The target is PqqD, a peptide chaperone of pyrroloquinoline quinone biosynthesis in Pseudomonadota. Its binding site is a mostly helical surface where hydrophobic side chains lie among charged ones, and the binder is an antibody Fv.

Target sequence: MFRWEESQQAYVLMYPEGIVKLNTTAGEILTRCNGTNTVDDIVHQLSKLFSEQPEFIEPRVHQFLEVCHGKGWIQPQS

Starting binder: VH: QVQLVQSGAEVKKPGSSVKVSCKASGGTLSDYNIHWVRQAPGQGLEYLGYILPDFDMANYNEKFKGRVTITADKSTSTAYMELSSLRSEDTAVYYCARERFTISPIGMDYWGQGTMVTVSS VL: DVVMTQSPLSLPVTLGQPASISCRSSQSVQIRSFSSILYWFQQRPGQSPRRLIYKISTRASGVPDRFSGSGSGTDFTLKISRVEAEDVGVYYCMQEQKTRYTFGQGTKLEIK

Folding the sequences together gives this model.
């Protein structure tokens, strides 16, 4: 379960064995993993949010999504 | 005022392992990627891999996969690189370097002082 | 695997003159949709490397404005508008592509 935790002023990821506190960058990527956004949608949304060129953001989004997939936090779209 | 302080020089025999430490003095490993790079005497820089300490997730240069292990201990603000099955060509200075984990790539902005590892019979 | 090729490998330069270092990424038969991110590092004699340029053309804090980076696609260049004695050292490009990081062979800059 992923959410903003007001008491910690941080994004958190909750799973059966505990809570993972996420930094702001990780949280902003995961917020946009909603089942309808493509990776390209996420890149463009973050490009606007961080005022950064999409080509510099795209590799870092892919890098973090690979972490999330390896950890089982997200699933491939069907 | 964050510094990366590495462990001291080591002399190793072929076939053994070495574990180099990299301590973030005056700061934490949170919000940073820790990279490892080596440089054989008179040679260029060679990338080994990195760790994301916040996620305990490491990624390795395929050339070294199976021999290199990169770990981190957030409670002591220390990252580690272990290289096994040492050979003479592993003689090098080993560097750690940090990069802030952000959406915008900034690269390795601070480097440790290097750790000389000598592999000889 | 990506190979980063620097040219020249040895660069003797007269003090006060410009210098230019080329870095070229090899092409893979596999087509990639990911952008390449290029960095430049300087290693002075006896020192750890230091970041000069990131995101192809952005100077790191504390780097003199006589250093500039440019390029796109597979071809990138580091320029020093007027070489000073403190610029002696070895210069490395590094490409970041997804989770892979690859250094060039290095270019040794010397004052002749």
């Amino acid at each position: 379960m992923f959410r903003w935790e007001e008491s910690q002023q941080a994004y958190v990821l909750m799973y059966p064995e505990g809570i993972v506190k996420l930094n702001t960058t990780a949280g902003e990527i995961l917020t946009r993993c909603n089942g309808t956004n493509t990776v390209d949608d996420i890149v463009h949304q973050l490009s606007k949010l961080f005022s950064e060129q999409p080509e510099f953001i795209e590799p870092r989004v892919h890098q973090f999504l690979e972490v999330c997939h390896g950890k089982g936090w997200i699933q491939p779209q069907s | 005022q964050v510094q990366l302080v590495q462990s001291g020089a080591e002399v190793k025999k072929p076939g053994s392992s070495v574990k180099v430490s990299c301590k973030a003095s005056g700061g934490t490993l949170s919000d940073y990627n820790i990279h490892w790079v080596r440089q054989a005497p008179g040679q260029g820089l060679e990338y080994l891999g990195y760790i994301l300490p916040d996620f305990d997730m490491a990624n390795y240069n395929e050339k070294f996969k199976g021999r290199v292990t990169i770990t981190a201990d957030k409670s002591t603000s220390t990252a580690y690189m272990e290289l096994s099955s040492l050979r003479s060509e592993d003689t090098a200075v080993y560097y750690c370097a940090r990069e802030r984990f952000t959406i915008s790539p900034i690269g390795m902005d601070y480097w440790g002082q290097g750790t000389m590892v000598t592999v000889s019979s | 695997d990506v190979v980063m090729t620097q040219s020249p490998l040895s660069l003797p330069v007269t003090l006060g003159q410009p210098a230019s270092i080329s870095c070229r990424s090899s092409q893979s038969v596999q087509i990639r949709s990911f952008s390449s991110i290029l960095y430049w590092f300087q290693q002075r004699p006896g020192q750890s490397p230091r970041r000069l340029i990131y995101k192809i053309s952005t100077r790191a804090s504390g780097v003199p404005d006589r250093f500039s980076g440019s390029g796109s696609g597979t071809d990138f260049t580091l320029k020093i508008s007027r070489v000073e004695a403190e610029d002696v050292g070895v210069y490395y490009c590094m490409q970041e592509q997804k989770t892979r990081y690859t250094f060039g062979q290095g270019t040794k800059l010397e004052i002749k």

Every structure and binding outcome here is a computer prediction, and none is a measurement. The prefixes H: and L: mark the binder's heavy and light chains, each numbered sequentially, and unprefixed residues belong to the target. Each mutant is made from, and compared with, the best design so far, called the parent.

Is H:Glu99→Asp/L:Phe34→Gly expected to be worse at binding than the parent? H:Glu99, in CDR-H3, forms a salt bridge with Arg60, while L:Phe34, in CDR-L1, has no lasting contact. Result: No, it is predicted to be equivalent, and the parent stays. The aspartate still reaches Arg60 and the glycine brushes Glu58, which suggests that either acid can supply the charge pair.

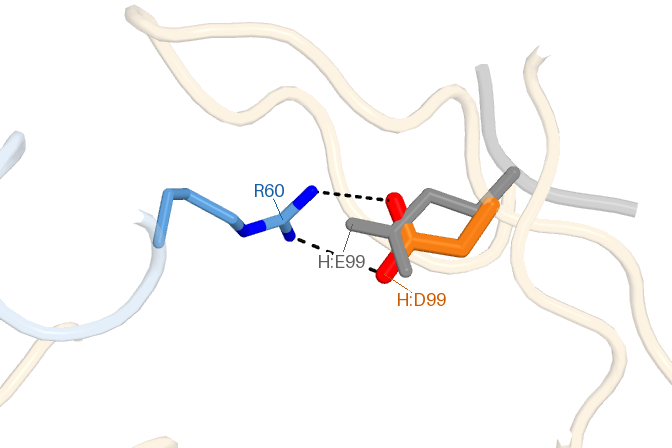
H:Glu99→Asp beside Arg60, with the old side chain in gray, the new one in orange and the target residue in blue. In every panel, a dashed line is a polar contact in that particular model; the text follows the consensus of the predictions, so the two can differ.

Is L:Ser33→Tyr enhancing, neutral or detrimental for modelled affinity? This CDR-L1 serine only grazes Glu58. Result: Neutral, by prediction, so it is not kept. The ring lies against Glu58 and His62, but H:Ile103 loses its packing with Thr25, perhaps offsetting the gain.

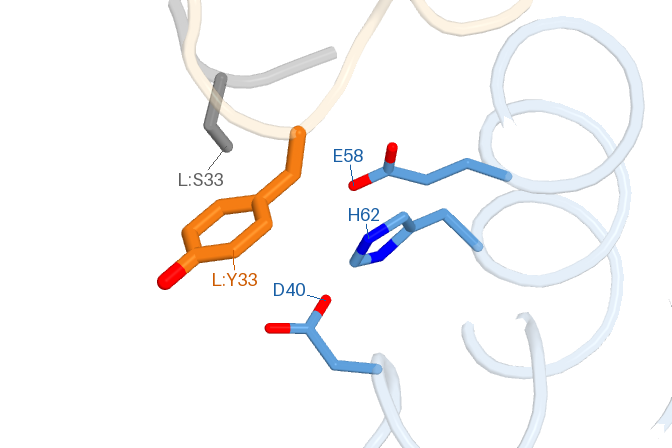
L:Ser33→Tyr with Asp40, Glu58 and His62.

What does L:Lys98→Leu do to predicted binding strength? The lysine, in CDR-L3, lightly touches Pro59 and Glu66. Result: Computed binding strength is essentially unaffected, and the lysine stays. Leucine merely skims Pro59 and Gln63, so neither side chain seems to bury much surface here.

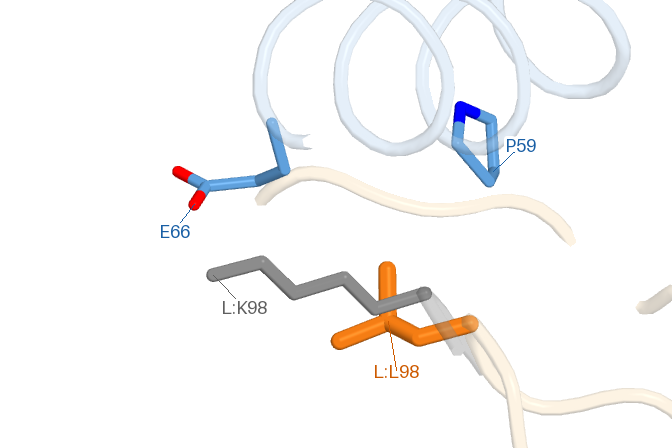
L:Lys98→Leu with Pro59 and Glu66.

Can L:Glu96→Gln be regarded as beneficial? This CDR-L3 glutamate makes a salt bridge to Arg60. Result: Yes, it is predicted to be beneficial, and this mutant becomes the parent. Glutamine gives up the bridge and rests on Pro59. The backbones of H:Arg100 and H:Phe101 gain hydrogen bonds to Arg60 and Thr25 respectively, and H:Asn59 bonds to Glu66, although H:Tyr50 loses its bond to Gln63 and H:Pro105 leaves Phe56. With H:Glu99 already pairing with Arg60, a second acid may cost more to strip of water than it returns.

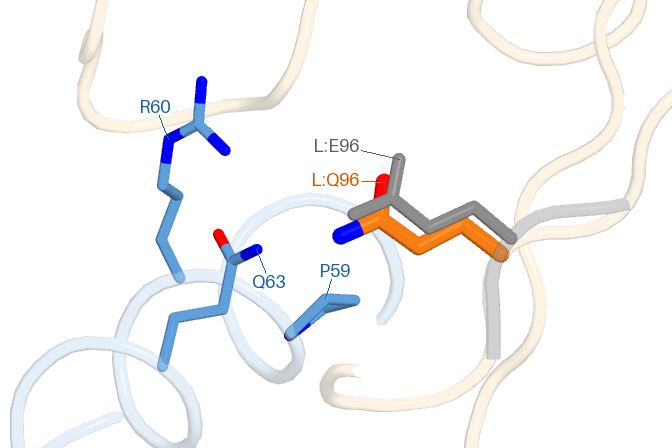
L:Glu96→Gln with Pro59, Arg60 and Gln63.

Would H:Thr102→Ser be worth keeping? The threonine, in CDR-H3, hydrogen-bonds to Arg60 through its backbone. Result: Not especially; modelled binding barely changes, and threonine stays. Serine makes the same bond, so the methyl group appears dispensable.

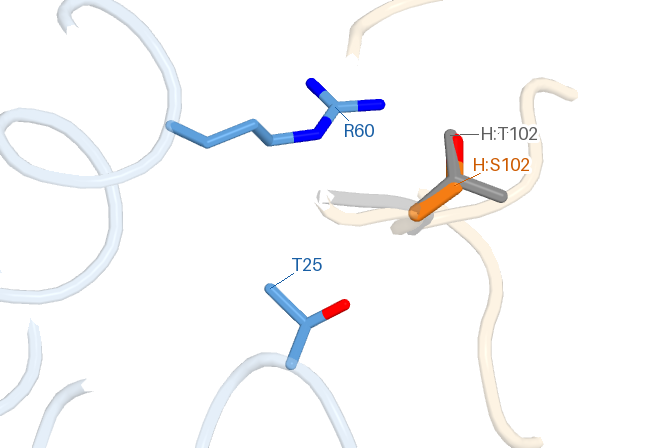
H:Thr102→Ser with Thr25 and Arg60.

How would computed binding shift with L:Ser35→Gly? This CDR-L1 serine sits against Glu55 and hydrogen-bonds to Glu58. Result: It is predicted to strengthen, and the substitution is carried forward. Glycine hardly touches either glutamate, but neighbouring L:Phe34 now settles against Asp40, Val43 and His44, while H:Phe101 loses contact with Phe64. Glycine's backbone freedom probably lets the loop lay the adjacent ring on the target.

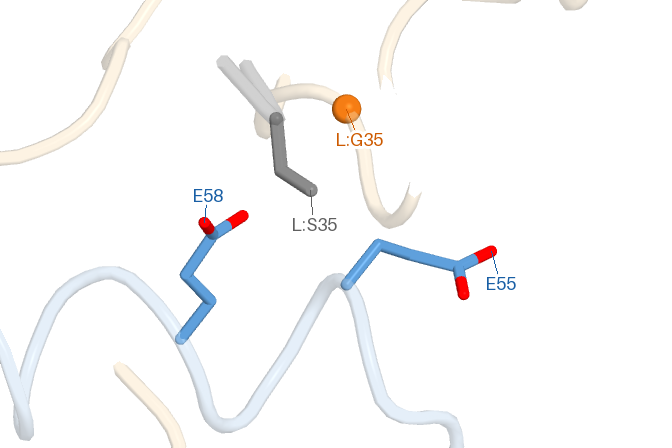
L:Ser35→Gly with Glu55 and Glu58.

Is H:Ile103→Leu/H:Pro105→Glu predicted to bind worse than the parent? In CDR-H3, the isoleucine nestles against Phe50 and Ile57 and bonds to Thr25 through its backbone, and the proline leans on Arg60. Result: Yes, it is predicted to be far worse, and is dropped. Leucine touches Thr25, Leu46, Phe50, Ile57 and Arg60 but lacks the backbone bond. The glutamate scarcely reaches Arg60, and H:Ser104 lets go of Glu52. Altered branching or the loss of proline's rigidity could distort the loop, but the two cannot be separated.

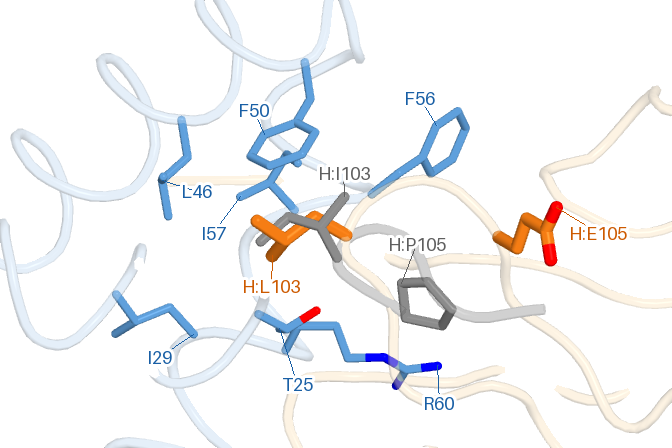
H:Ile103→Leu/H:Pro105→Glu with Thr25, Ile29, Leu46, Phe50, Phe56, Ile57 and Arg60.

How should we classify H:Ile103→Val: enhancing, neutral or detrimental? It shortens the same side chain, which faces Phe50 and Ile57. Result: Detrimental to predicted affinity, so isoleucine stays. Valine keeps both partners and the backbone bond, and also packs against Thr25. The contacts alone do not explain the decline, though the smaller group may fill this hydrophobic patch less snugly.

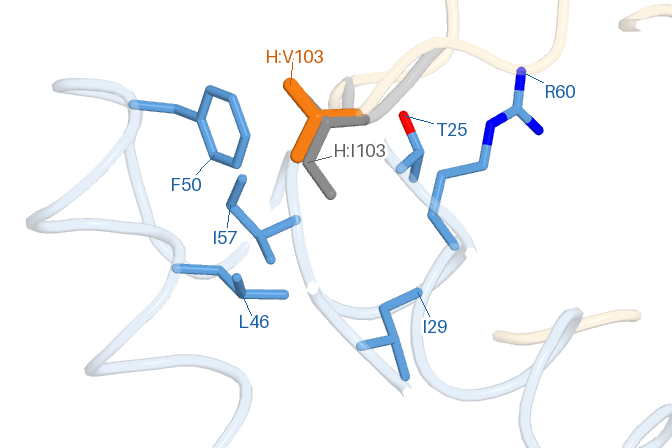
H:Ile103→Val with Thr25, Ile29, Leu46, Phe50, Ile57 and Arg60.

What is the impact of H:Phe55→Glu/L:Thr99→Arg? The CDR-H2 phenylalanine lies among Leu22, Phe64, Val67 and Trp73, its backbone bonded to Lys71. The CDR-L3 threonine touches His62 and Gln63 and hydrogen-bonds to Glu66. Result: Computed binding strength falls sharply, and the parent stands. The glutamate keeps the ring's contacts except Leu22, and the arginine forms a salt bridge with Glu66, which loses its bond to H:Asn59. A charge placed among hydrophobic residues is a plausible cause, although the arginine may contribute.

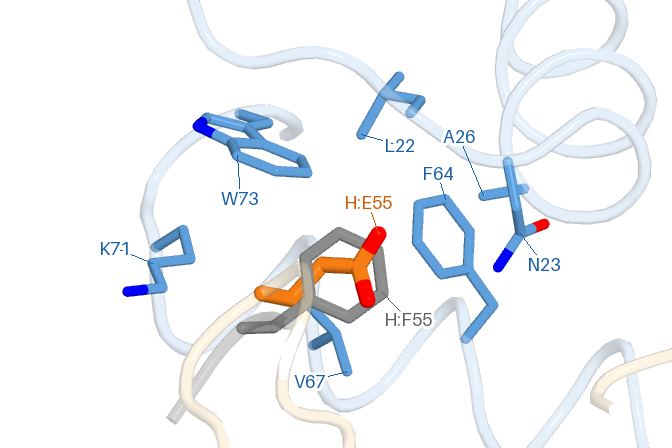
H:Phe55→Glu with Leu22, Phe64, Val67, Lys71 and Trp73.

Is L:Tyr101→Leu expected to be beneficial for engaging the target? The tyrosine, in CDR-L3, hydrogen-bonds to Gln63. Result: No, it is predicted to be inconsequential, and is not adopted. Leucine makes no stable contact, but H:Asn33 now bonds to Gln63, and H:Leu52 and H:Phe101 close in on it, which may compensate.

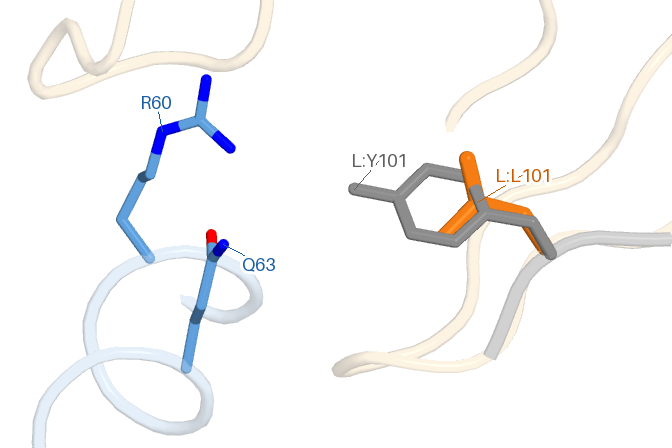
L:Tyr101→Leu with Arg60 and Gln63.

If H:Thr102→Leu/L:Gln96→Phe were adopted, would it be worth keeping? The threonine's backbone bonds to Arg60, and the glutamine rests on Pro59. Result: No, predicted binding declines steeply. The mutant cannot be placed reliably on the target, so its contacts are unknown. Either larger side chain might crowd the region around Arg60.

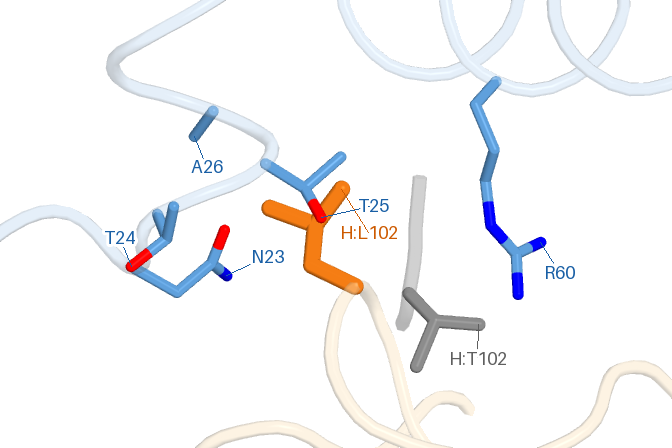
H:Thr102→Leu, with the mutant laid onto the parent's pose, beside Asn23, Thr24, Thr25, Ala26 and Arg60.

Which way would modelled binding move with H:Met57→Tyr? The CDR-H2 methionine lies against Val67 and Lys71. Result: It is not expected to shift, and methionine stays. Tyrosine contacts Glu66 and Val67, and the H:Asp56 backbone bonds to Lys71. Meanwhile L:Phe34 leaves Asp40, Val43 and His44, so gains and losses may cancel.

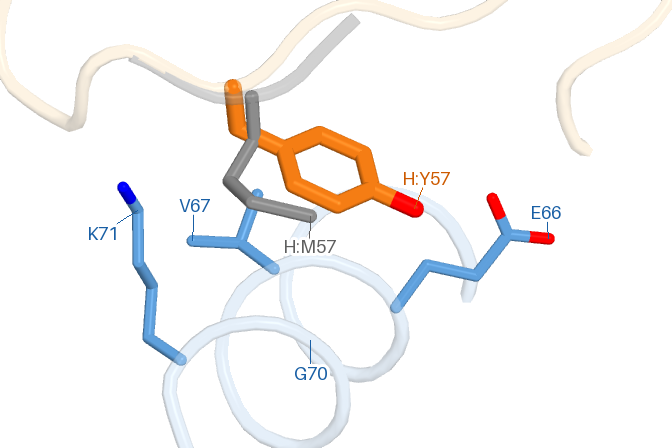
H:Met57→Tyr with Glu66, Val67, Gly70 and Lys71.

Is H:Ser104→His/L:Phe34→Val expected to be worse at binding than the parent? The CDR-H3 serine hydrogen-bonds to Glu52, and the phenylalanine spans Asp40, Val43, His44, Pro54, Glu55 and Glu58. Result: Yes, it is predicted to be worse, and is set aside. Histidine trades Glu52 for packing against Phe56, and valine retains only Glu58. Either the lost bond or the smaller footprint could be responsible.

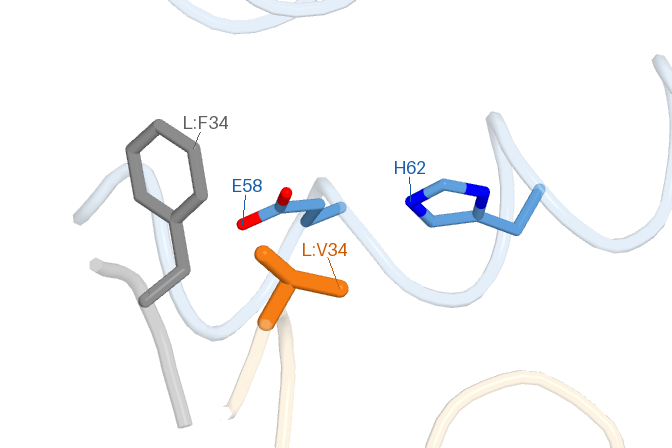
L:Phe34→Val, with the parent laid onto the mutant's pose, beside Glu58 and His62.

Is H:Asn33→Asp/L:Phe34→Arg enhancing, neutral or detrimental? The CDR-H1 asparagine just brushes Arg60 and Gln63, while the phenylalanine covers the patch around Val43. Result: Detrimental to modelled affinity, so neither is kept. Aspartate forms a salt bridge with Arg60 and a hydrogen bond to Gln63. Arginine bridges to Asp40 and Glu58 but abandons Val43, His44 and Pro54. The new charge pairs apparently fail to repay lost packing and desolvation, though neither substitution is tested alone.

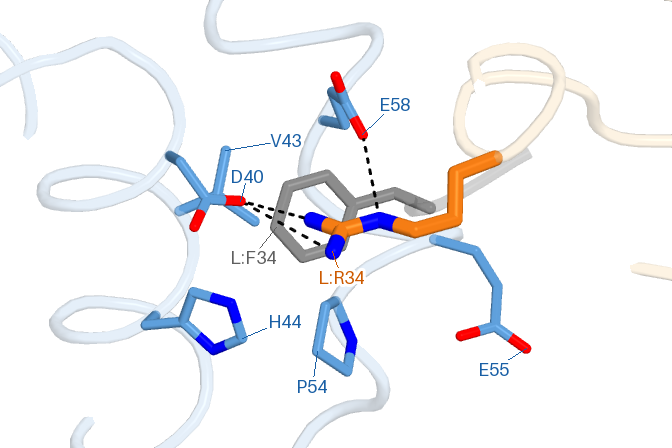
L:Phe34→Arg with Asp40, Val43, His44, Pro54, Glu55 and Glu58.

How does H:Thr102→Trp affect computed binding strength? The threonine's contact is its backbone bond to Arg60. Result: Predicted binding strength decreases greatly, and threonine stays. No dependable bound arrangement emerges. Since serine is tolerated here and the leucine-bearing mutant also fares badly, the position probably has room only for a small side chain.

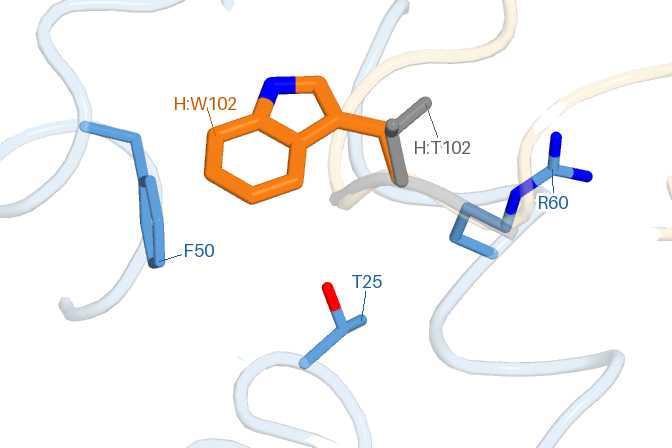
H:Thr102→Trp with Thr25, Phe50 and Arg60.

Can we call H:Leu52→Trp/H:Pro105→Tyr beneficial? The CDR-H2 leucine grazes Gln63 and Val67, and the proline leans on Arg60. Result: No, it is computed to be detrimental, and the parent remains. Tryptophan reaches Phe64 and Val67, and tyrosine stays against Arg60. However, H:Tyr50 leaves Gln63, and the bonds from H:Asn59 to Glu66 and from H:Phe101 to Thr25 disappear. One or both rings may push their neighbours out of place.

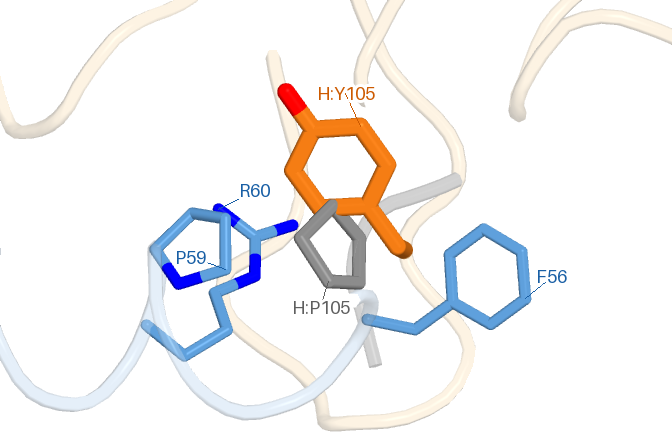
H:Pro105→Tyr with Phe56, Pro59 and Arg60.

Would L:Phe34→Trp be worth adopting? The phenylalanine reaches from Asp40, Val43 and His44 across to Pro54, Glu55 and Glu58. Result: No, predicted binding declines with it. Tryptophan only skims Glu58, and L:Thr99 loses contact with His62. The larger ring seems unable to sit where phenylalanine does, so being aromatic is apparently not enough.

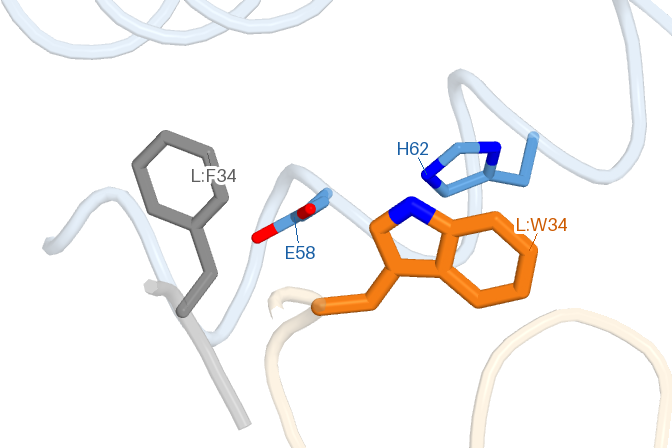
L:Phe34→Trp, with the parent laid onto the mutant's pose, beside Glu58 and His62.

How would predicted binding shift if the binder took on H:Asn33→Leu/L:Arg32→Ser? The asparagine lightly touches Arg60 and Gln63, and the CDR-L1 arginine has no persistent contact. Result: It is expected to strengthen, and this mutant becomes the parent. Leucine keeps the same light contacts, and serine brushes Glu58. Elsewhere H:Phe101 packs against Phe64 and H:Ile103 against Thr25, while L:Thr99 loses its bond to Glu66. The benefit may come indirectly, from better seating of CDR-H3, and cannot be assigned to either substitution.

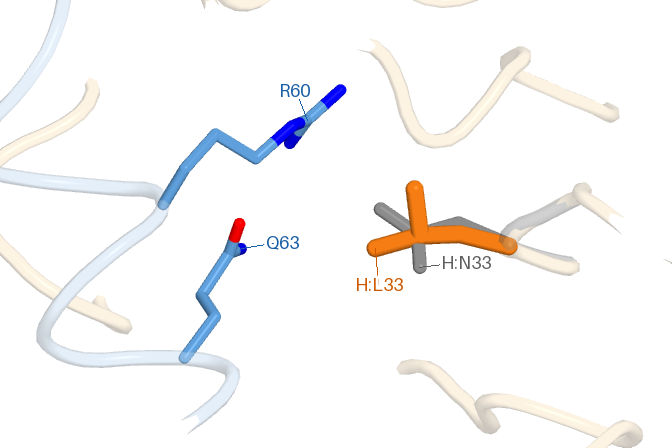
H:Asn33→Leu with Arg60 and Gln63.

The best design overall carries H:Asn33→Leu/L:Arg32→Ser/L:Ser35→Gly/L:Glu96→Gln. It is predicted to bind far better than the starting binder, with moderate confidence in the modelled interface.

Final binder: VH: QVQLVQSGAEVKKPGSSVKVSCKASGGTLSDYLIHWVRQAPGQGLEYLGYILPDFDMANYNEKFKGRVTITADKSTSTAYMELSSLRSEDTAVYYCARERFTISPIGMDYWGQGTMVTVSS VL: DVVMTQSPLSLPVTLGQPASISCRSSQSVQISSFGSILYWFQQRPGQSPRRLIYKISTRASGVPDRFSGSGSGTDFTLKISRVEAEDVGVYYCMQQQKTRYTFGQGTKLEIK

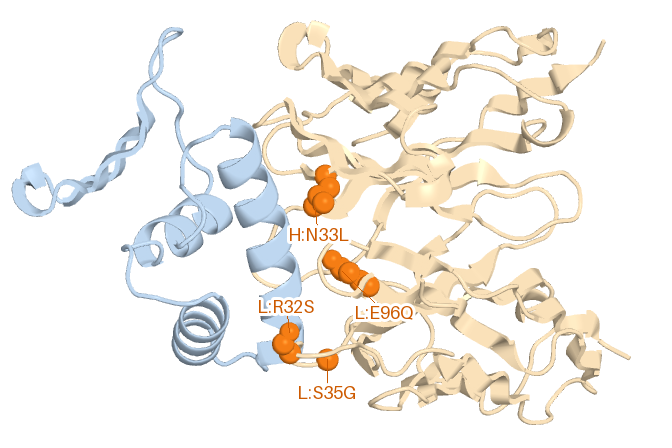
The whole final complex, with the target in pale blue, the binder in pale orange and the side chains that differ from the start as orange spheres.

What, then, does this target want? The predictions favor a CDR-H3 fitted closely around Arg60 and Thr25 by backbone hydrogen bonds. They favor an acid at H:99 to pair with Arg60, a small threonine or serine at H:102, and isoleucine at H:103 against Phe50 and Ile57. The best design also keeps H:Phe101 on Phe64, H:Ser104 and L:Lys55 on Glu52, H:Pro105 on Pro59 and Arg60, and H:Phe55 among Phe64, Val67 and Trp73, although none of these is tested alone.

In the light chain, the predictions favor neutral glutamine over glutamate at L:96, and glycine at L:35 beside phenylalanine at L:34, a ring that seems to matter only once it reaches the target. Leucine at H:33 and serine at L:32 are favored as a pair. The predictions argue against bulk at H:102, a shorter side chain at H:103 and tryptophan at L:34. Less directly, they also argue against putting a charge at H:55, replacing H:Pro105, and trading close packing for extra salt bridges.